# Fitting a nanobody to a Rieske protein surface

A surface that mixes hydrocarbon side chains with amides, carboxylates and exposed backbone asks a binder to bury nonpolar groups without stranding polar ones. The target here, a Rieske (2Fe-2S) protein from Flavobacteriaceae, posed this problem. All structures and binding effects were computed, and none was measured experimentally.

Target sequence: MNFRFQLNLNLPEYNDLQFPGNSYATYNHGVRGVVIYNINNQQYAAFELSDPNHPPSSCSGMTVNGVIASCGCDDNEYNVITGELVDGEGEYTMQPYRVQRSGDLLEVFN

Starting nanobody: QVQLVESGGGLVQPGGSLRLSCAASGSIDSFFAMGWYRQAPGKQRELVAHILTNGTKIYADSVKGRFTISRDNAKNTVYLQMNSLKPEDTAVYYCNEQRLLPSPPVSSGPNFHKSWGQGTQVTVSS

This is the structural model for those sequences.
Amino acid sequence: MNFRFQLNLNLPEYNDLQFPGNSYATYNHGVRGVVIYNINNQQYAAFELSDPNHPPSSCSGMTVNGVIASCGCDDNEYNVITGELVDGEGEYTMQPYRVQRSGDLLEVFN
Amino acid sequence: QVQLVESGGGLVQPGGSLRLSCAASGSIDSFFAMGWYRQAPGKQRELVAHILTNGTKIYADSVKGRFTISRDNAKNTVYLQMNSLKPEDTAVYYCNEQRLLPSPPVSSGPNFHKSWGQGTQVTVSS
Repeated sequence: MNFRFQLNLNLPEYNDLQFPGNSYATYNHGVRGVVIYNINNQQYAAFELSDPNHPPSSCSGMTVNGVIASCGCDDNEYNVITGELVDGEGEYTMQPYRVQRSGDLLEVFN
Repeated sequence: QVQLVESGGGLVQPGGSLRLSCAASGSIDSFFAMGWYRQAPGKQRELVAHILTNGTKIYADSVKGRFTISRDNAKNTVYLQMNSLKPEDTAVYYCNEQRLLPSPPVSSGPNFHKSWGQGTQVTVSS
């Protein structure tokens, strides 16, 4: 599966991604959405929001609060910075995506 | 290389408290995250708590409200205050440190180097 999308960080909806420590979730891309976290304005984390330890379903798209992604099907929670399971059960971490920043344009792709 | 030394484990009764310490060699300003994992016999190692460089704290649900992670930069030390201890908290507790390594402009995510302590035993038993 190939995808690529861009975020203009000057737009109000994406402006929080200009600041380290903030995350942004979009449900318009990826399998069940993509979460992006700004580490230091140079390095970013980006992960698929489909719970990697649950078969794809209507409830397996995760919601993000701060740095925690939570599955709607069960008690699985993940750290959106590292992709690691922080609560619940499973052997898989979140699927990472690549991120490149050029000026105020952030590009996310696989 | 960073060396991590845990202390503060021991035997305590249910409802009791313990404070774990993890002293790091070198500056903890260079880590991205420090914290604690635990492993009971026959079980997988699981996250207990992390503290990020920016002060953000992450806890497993099973310890929320009972455990508090903190750090003292002057002592290069991270603490885990464990209150209202239960028998199910019995495990070896490992200090963990994650350092953010440089990445090229295009990367498949952050590049973390992980270091582990030797572990300290916590036993909650009457």

Numbering runs sequentially along each chain, not by an antibody scheme, and residues belong to the binder unless assigned to the target. Each mutant was compared with its parent sequence, the best design at that point.

## Pro106, Val108 and Ile109

CDR3 received proline in place of Val106, valine in place of Ser108 and isoleucine in place of Gly109. Val106 had rested on target Gln100 and Phe109, while the others only grazed the surface. Predicted affinity increased, and this mutant became the parent sequence.

Pro106 made little contact, but Val108 lay against target Arg98 and took over Ser107's backbone hydrogen bond to target Val99. Ile109 covered target Pro96 and Arg98. Together, the larger side chains probably buried more hydrocarbon, including the arginine's stem.

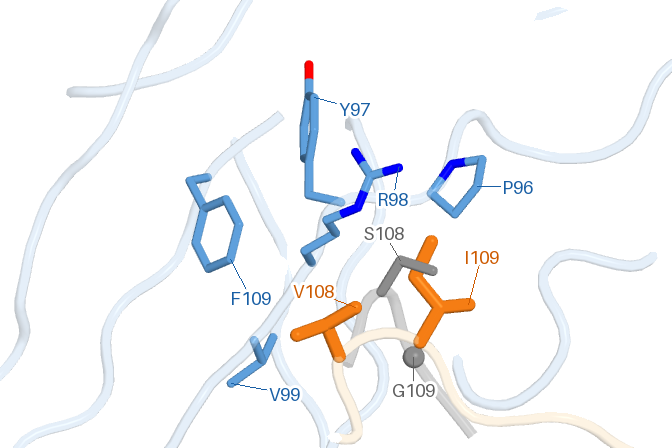
Valine in place of Ser108 and isoleucine in place of Gly109 near target Pro96 and Arg98, with old side chains gray, new ones orange and target residues blue. Throughout, dashed lines are the polar contacts of just the one model drawn; the discussion ignores those that don't recur across predictions.

## Ile110 and Ile112

This mutant carried isoleucine in place of both Pro110, which contacted target Ile39, Tyr44 and Ala45, and Phe112, which covered target Ile81 and Thr82. It was expected to be a much weaker binder. No reliable pose emerged, though losing proline's ring may have loosened the loop.

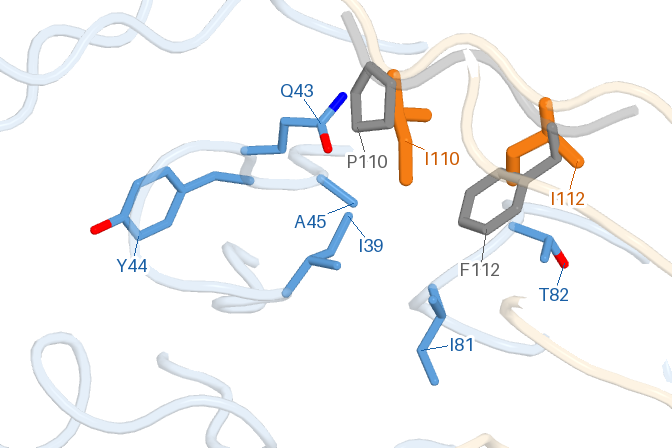
Isoleucine in place of Pro110 and Phe112, near target Ile39 and Ile81.

## Thr52, Ile110 and Leu112

Threonine in place of CDR2's Leu52, which grazed target Ile81, accompanied isoleucine in place of Pro110 and leucine in place of Phe112. The modelled interface deteriorated. Thr52 reached target Ile81, but Ile110 retained only target Ala45 and Leu112 had no stable partner, suggesting that branched chains fitted less well than the rings.

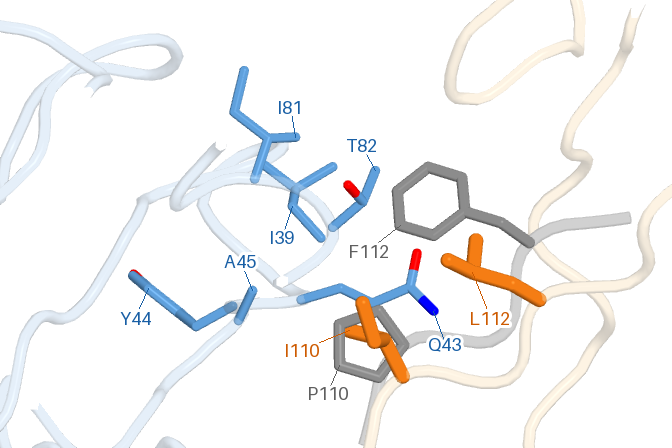
Isoleucine in place of Pro110 and leucine in place of Phe112, near target Ala45 and Ile81.

## Asp54, His59 and Asp100

Aspartate in place of both Asn54 and Leu100 came with histidine in place of Tyr59. Asn54 had skimmed target Gly21 and Tyr37, Leu100 had leaned on target Gln43, and Tyr59 had lacked lasting contacts. Predicted affinity decreased sharply, and the binder could not be placed confidently. Stripping water from the new carboxylates may have been costly.

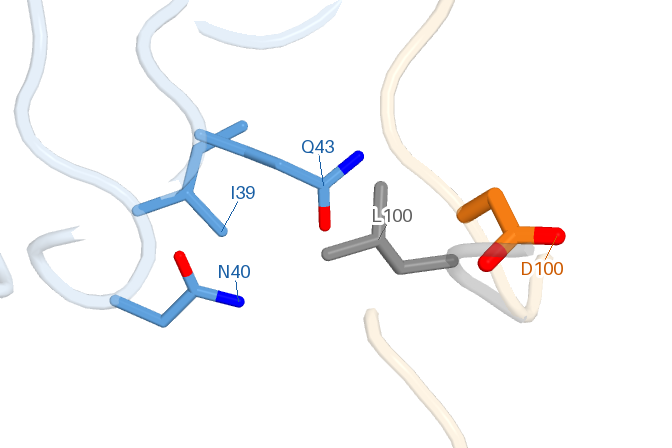
Aspartate in place of Leu100 near target Gln43, overlaid on the parent's pose.

## Gly107 and Lys112

Glycine in place of Ser107, which brushed target Gln43 and Val99, joined lysine in place of Phe112. The pair was predicted to be severely damaging. No dependable pose resulted, but a charge beside target Ile81 and a floppier loop were plausible causes.

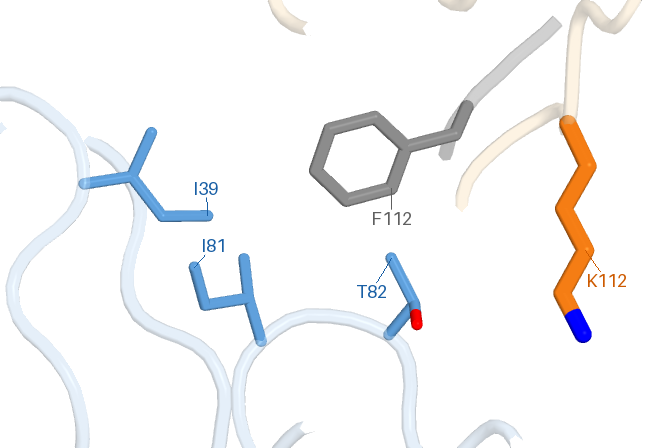
Lysine in place of Phe112 near target Ile81, overlaid on the parent's pose.

## Ile56, Ser100, Gln101 and Leu110

The edits were isoleucine in place of Thr56, serine in place of Leu100, glutamine in place of Leu101 and leucine in place of Pro110. Unlike the packed Leu100 and Pro110, Thr56 and Leu101 had merely brushed target Val67 and Gln43, respectively. Predicted affinity fell steeply, leaving no trustworthy structure to explain why.

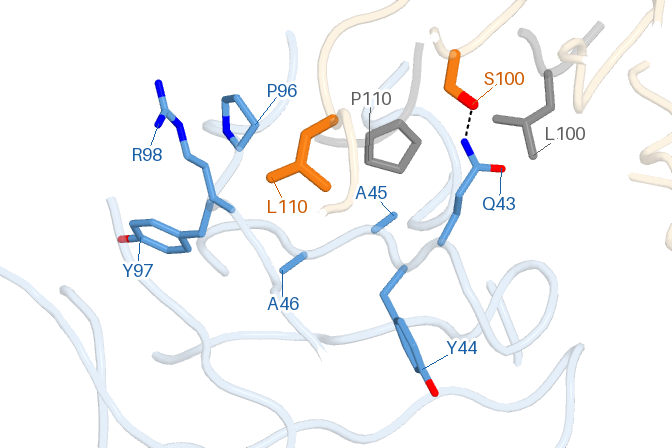
Leucine in place of Pro110 and serine in place of Leu100, near target Gln43 and Ala45.

## Ile33 and Val52

Isoleucine in place of Ala33, a CDR1 residue without stable contacts, was paired with valine in place of Leu52, at the edge of target Ile81. The modelled interface improved greatly, and both edits were carried forward.

Both new side chains pressed against target Ile81, and Phe31 settled onto target Tyr37, Ile39 and Ile81. Phe32 and Phe112 gave up their packing there. The gain probably reflected a closer hydrophobic fit, although neither edit was tested alone.

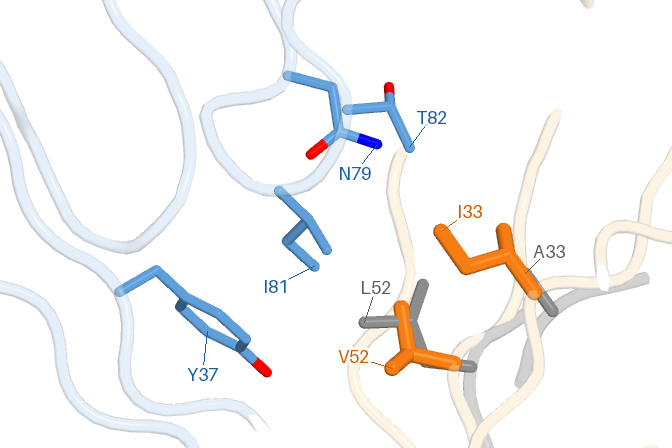
Isoleucine in place of Ala33 and valine in place of Leu52, around target Ile81.

## Gly30 and Pro103

Glycine in place of the unengaged Ser30 accompanied proline in place of Ser103, which hydrogen-bonded to target Gln43. The edits were predicted to be tolerated but were not retained. Proline lost that bond, suggesting it was dispensable.

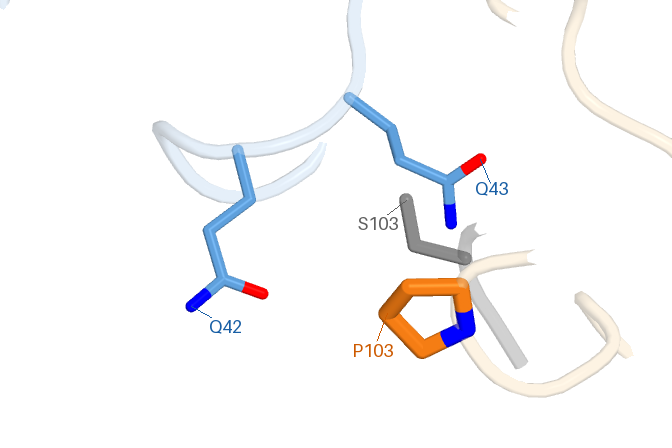
Proline in place of Ser103, beside target Gln42 and Gln43.

## Trp59 and Arg114

This mutant had tryptophan in place of Tyr59, then grazing target Asp87, and arginine in place of Lys114, which formed a salt bridge with target Glu84. Predicted affinity held level, and the parent sequence stayed. Arginine preserved the bridge and tryptophan remained peripheral, consistent with little change.

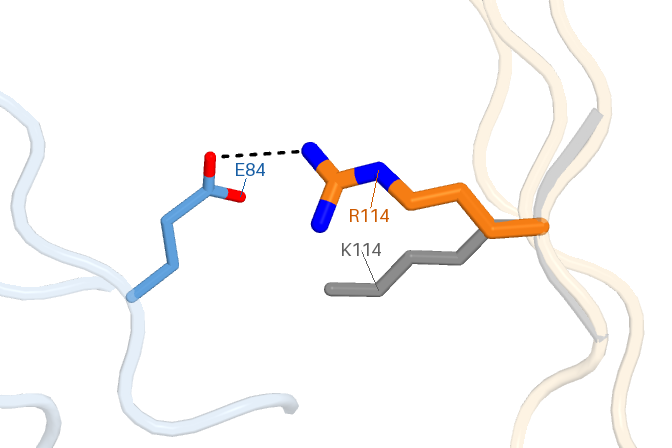
Arginine in place of Lys114, beside target Glu84.

## Leu103, Leu104 and Arg107

Leucine in place of both Ser103 and Pro104 joined arginine in place of Ser107. Only Ser103 had held the target, at Gln43. The modelled interface was comparable, so the parent sequence remained. Leu103 still met that glutamine, while the other new side chains presumably faced solvent.

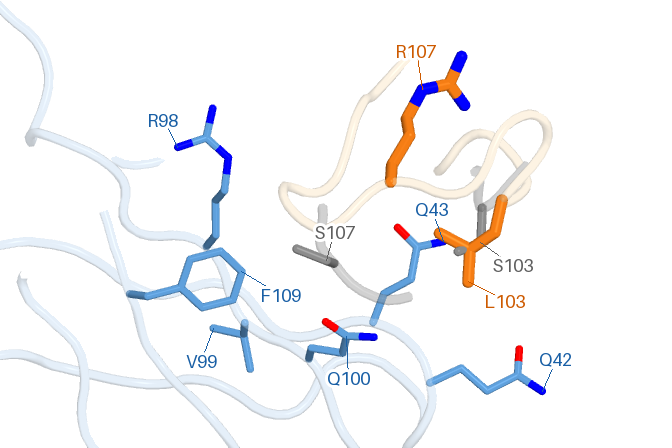
Leucine in place of Ser103 and arginine in place of Ser107, with target Gln43 and Phe109.

## Val33 and Asp54

Valine in place of Ile33 shortened a side chain resting on target Ile81, and aspartate in place of Asn54 added charge near target Gly21 and Tyr37. A weaker binder was predicted. Val33 scarcely reached the target and Phe31 lost its packing, while Asp54 stayed marginal. A loosened hydrophobic cluster seemed likely, though the charge could have contributed.

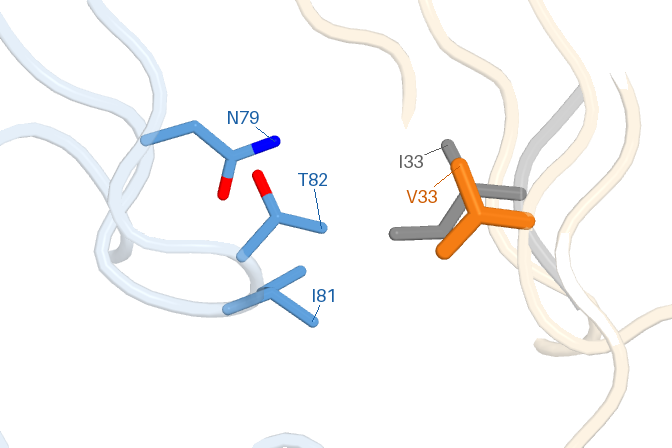
Valine in place of Ile33, near target Ile81 and Thr82.

## Ile108 and Trp109

Isoleucine in place of Val108, by then only brushing target Arg98 and Val99, came with tryptophan in place of Ile109, which covered target Pro96 and Arg98. Predicted affinity decreased. Ile108 made a backbone hydrogen bond to target Val99 and Trp109 kept the packing, so the contacts did not explain the loss.

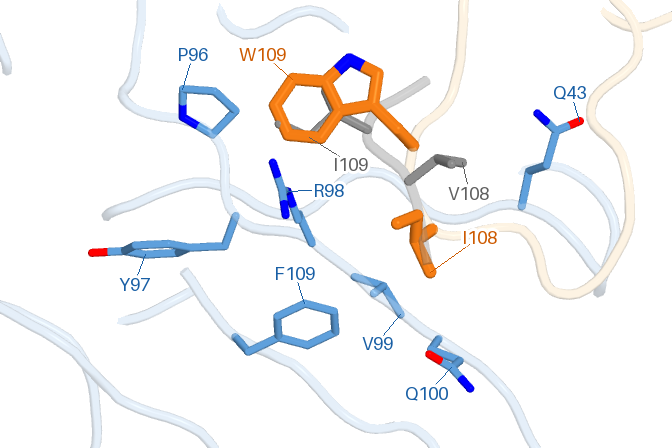
Isoleucine in place of Val108 and tryptophan in place of Ile109, along target Pro96 to Val99.

## Met31 and Gln108

Methionine in place of Phe31, which covered target Tyr37, Ile39 and Ile81, accompanied glutamine in place of the lightly engaged Val108. The mutant was expected to bind similarly and was not kept. Met31, Ile33 and Val52 lacked the former packing, but Gln108 lay on target Arg98 and hydrogen-bonded to target Val99 and Gln100, perhaps compensating.

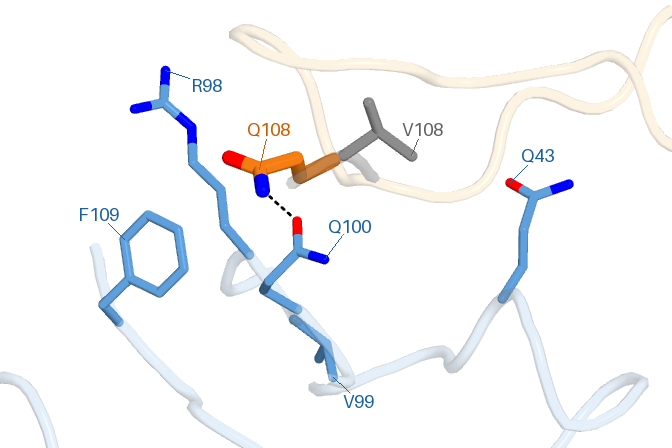
Glutamine in place of Val108, near target Arg98, Val99 and Gln100.

## Gly54, Phe100 and Ile102

The edits were glycine in place of Asn54, phenylalanine in place of Leu100 and isoleucine in place of Pro102. Only Leu100 had made firm contact, with target Gln43. The modelled interface deteriorated markedly. Phe100 reached target Ile39 as well, but Gly54 and Ile102 found no partner and Phe31 lost its packing, possibly outweighing that gain.

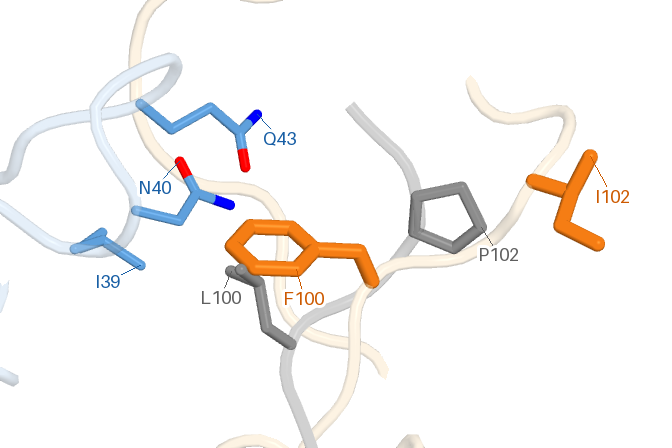
Phenylalanine in place of Leu100 and isoleucine in place of Pro102, with target Ile39 and Gln43.

## Leu31, Val54, Asn100 and Arg112

This mutant combined leucine in place of Phe31, valine in place of Asn54, asparagine in place of Leu100 and arginine in place of Phe112. Phe31 and Leu100 had been well seated, the others peripheral. Predicted affinity dropped greatly. Arg112 hydrogen-bonded to the backbone of target Ile81, but lost packing at positions 31, 33 and 100 probably cost more.

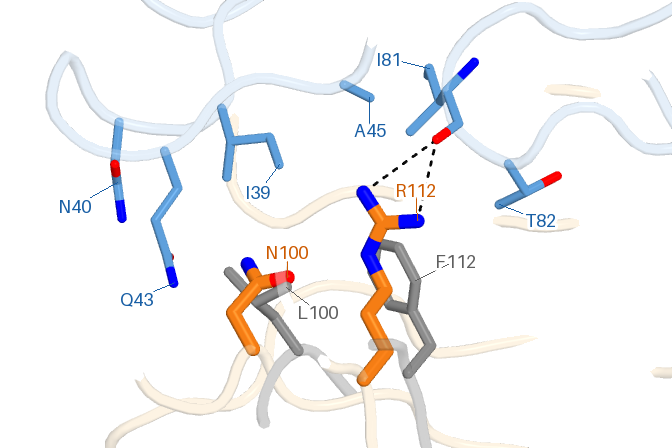
Arginine in place of Phe112 and asparagine in place of Leu100, near target Ile81 and Gln43.

## Tyr32, Pro103, Gly105 and Ala107

Tyrosine in place of Phe32 joined proline in place of Ser103, glycine in place of Pro105 and alanine in place of Ser107. Only Ser103 had a steady partner, target Gln43. The combination was predicted to be advantageous and was retained.

Pro103 lay against target Gln42 and Gln43, Ala107 met target Phe109, and Leu101 gained a backbone hydrogen bond to target Gln43. Tyr32 and Gly105 stayed unengaged. The edits may jointly have seated CDR3 more closely.

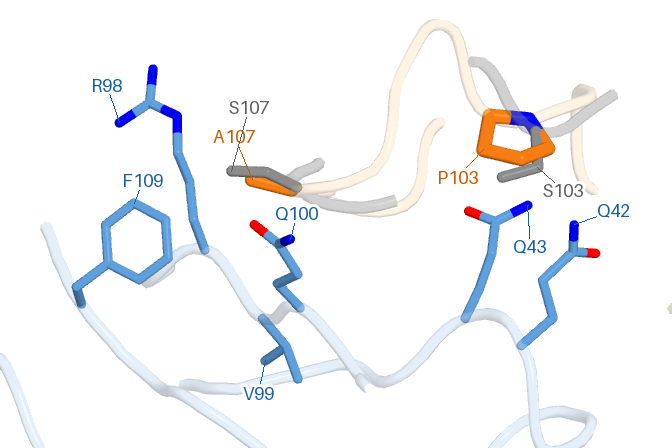
Proline in place of Ser103 and alanine in place of Ser107, near target Gln43 and Phe109.

## What the predictions favored

This last mutant was the best overall, and was expected to be a much stronger binder than the starting nanobody.

Final sequence: QVQLVESGGGLVQPGGSLRLSCAASGSIDSFYIMGWYRQAPGKQRELVAHIVTNGTKIYADSVKGRFTISRDNAKNTVYLQMNSLKPEDTAVYYCNEQRLLPPPGPAVIPNFHKSWGQGTQVTVSS

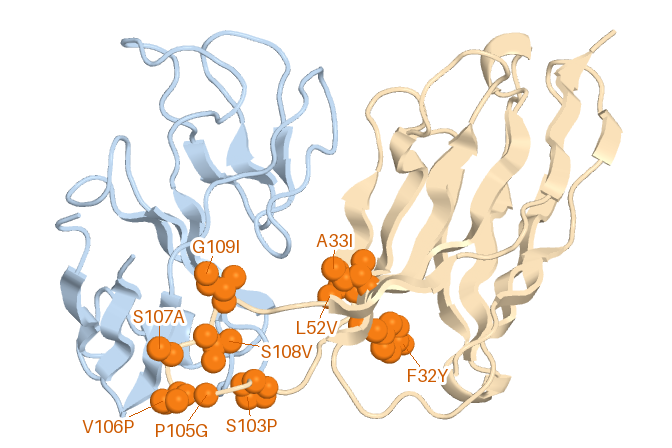
The final complex, with the target pale blue, the binder pale orange and side chains changed from the start as orange spheres.

The predictions favored a hydrophobic cluster of Phe31, Ile33 and Val52 around target Ile81, with Leu47 and Ile58 covering target Val86. In CDR3, they favored moderately sized nonpolar side chains: Leu100 and Pro110 against target Ile39, Ile109 over target Pro96 to Arg98, and Val108 pairing its backbone with target Val99. Positions 103 and 107 were more permissive, with compact residues in the best design.

The changes to avoid were replacing Asn54, Leu100, Pro110 or Phe112, shortening Ile33, and enlarging positions 108 and 109 together. Every mutant carrying one of these had lower predicted affinity, although accompanying edits left individual blame uncertain.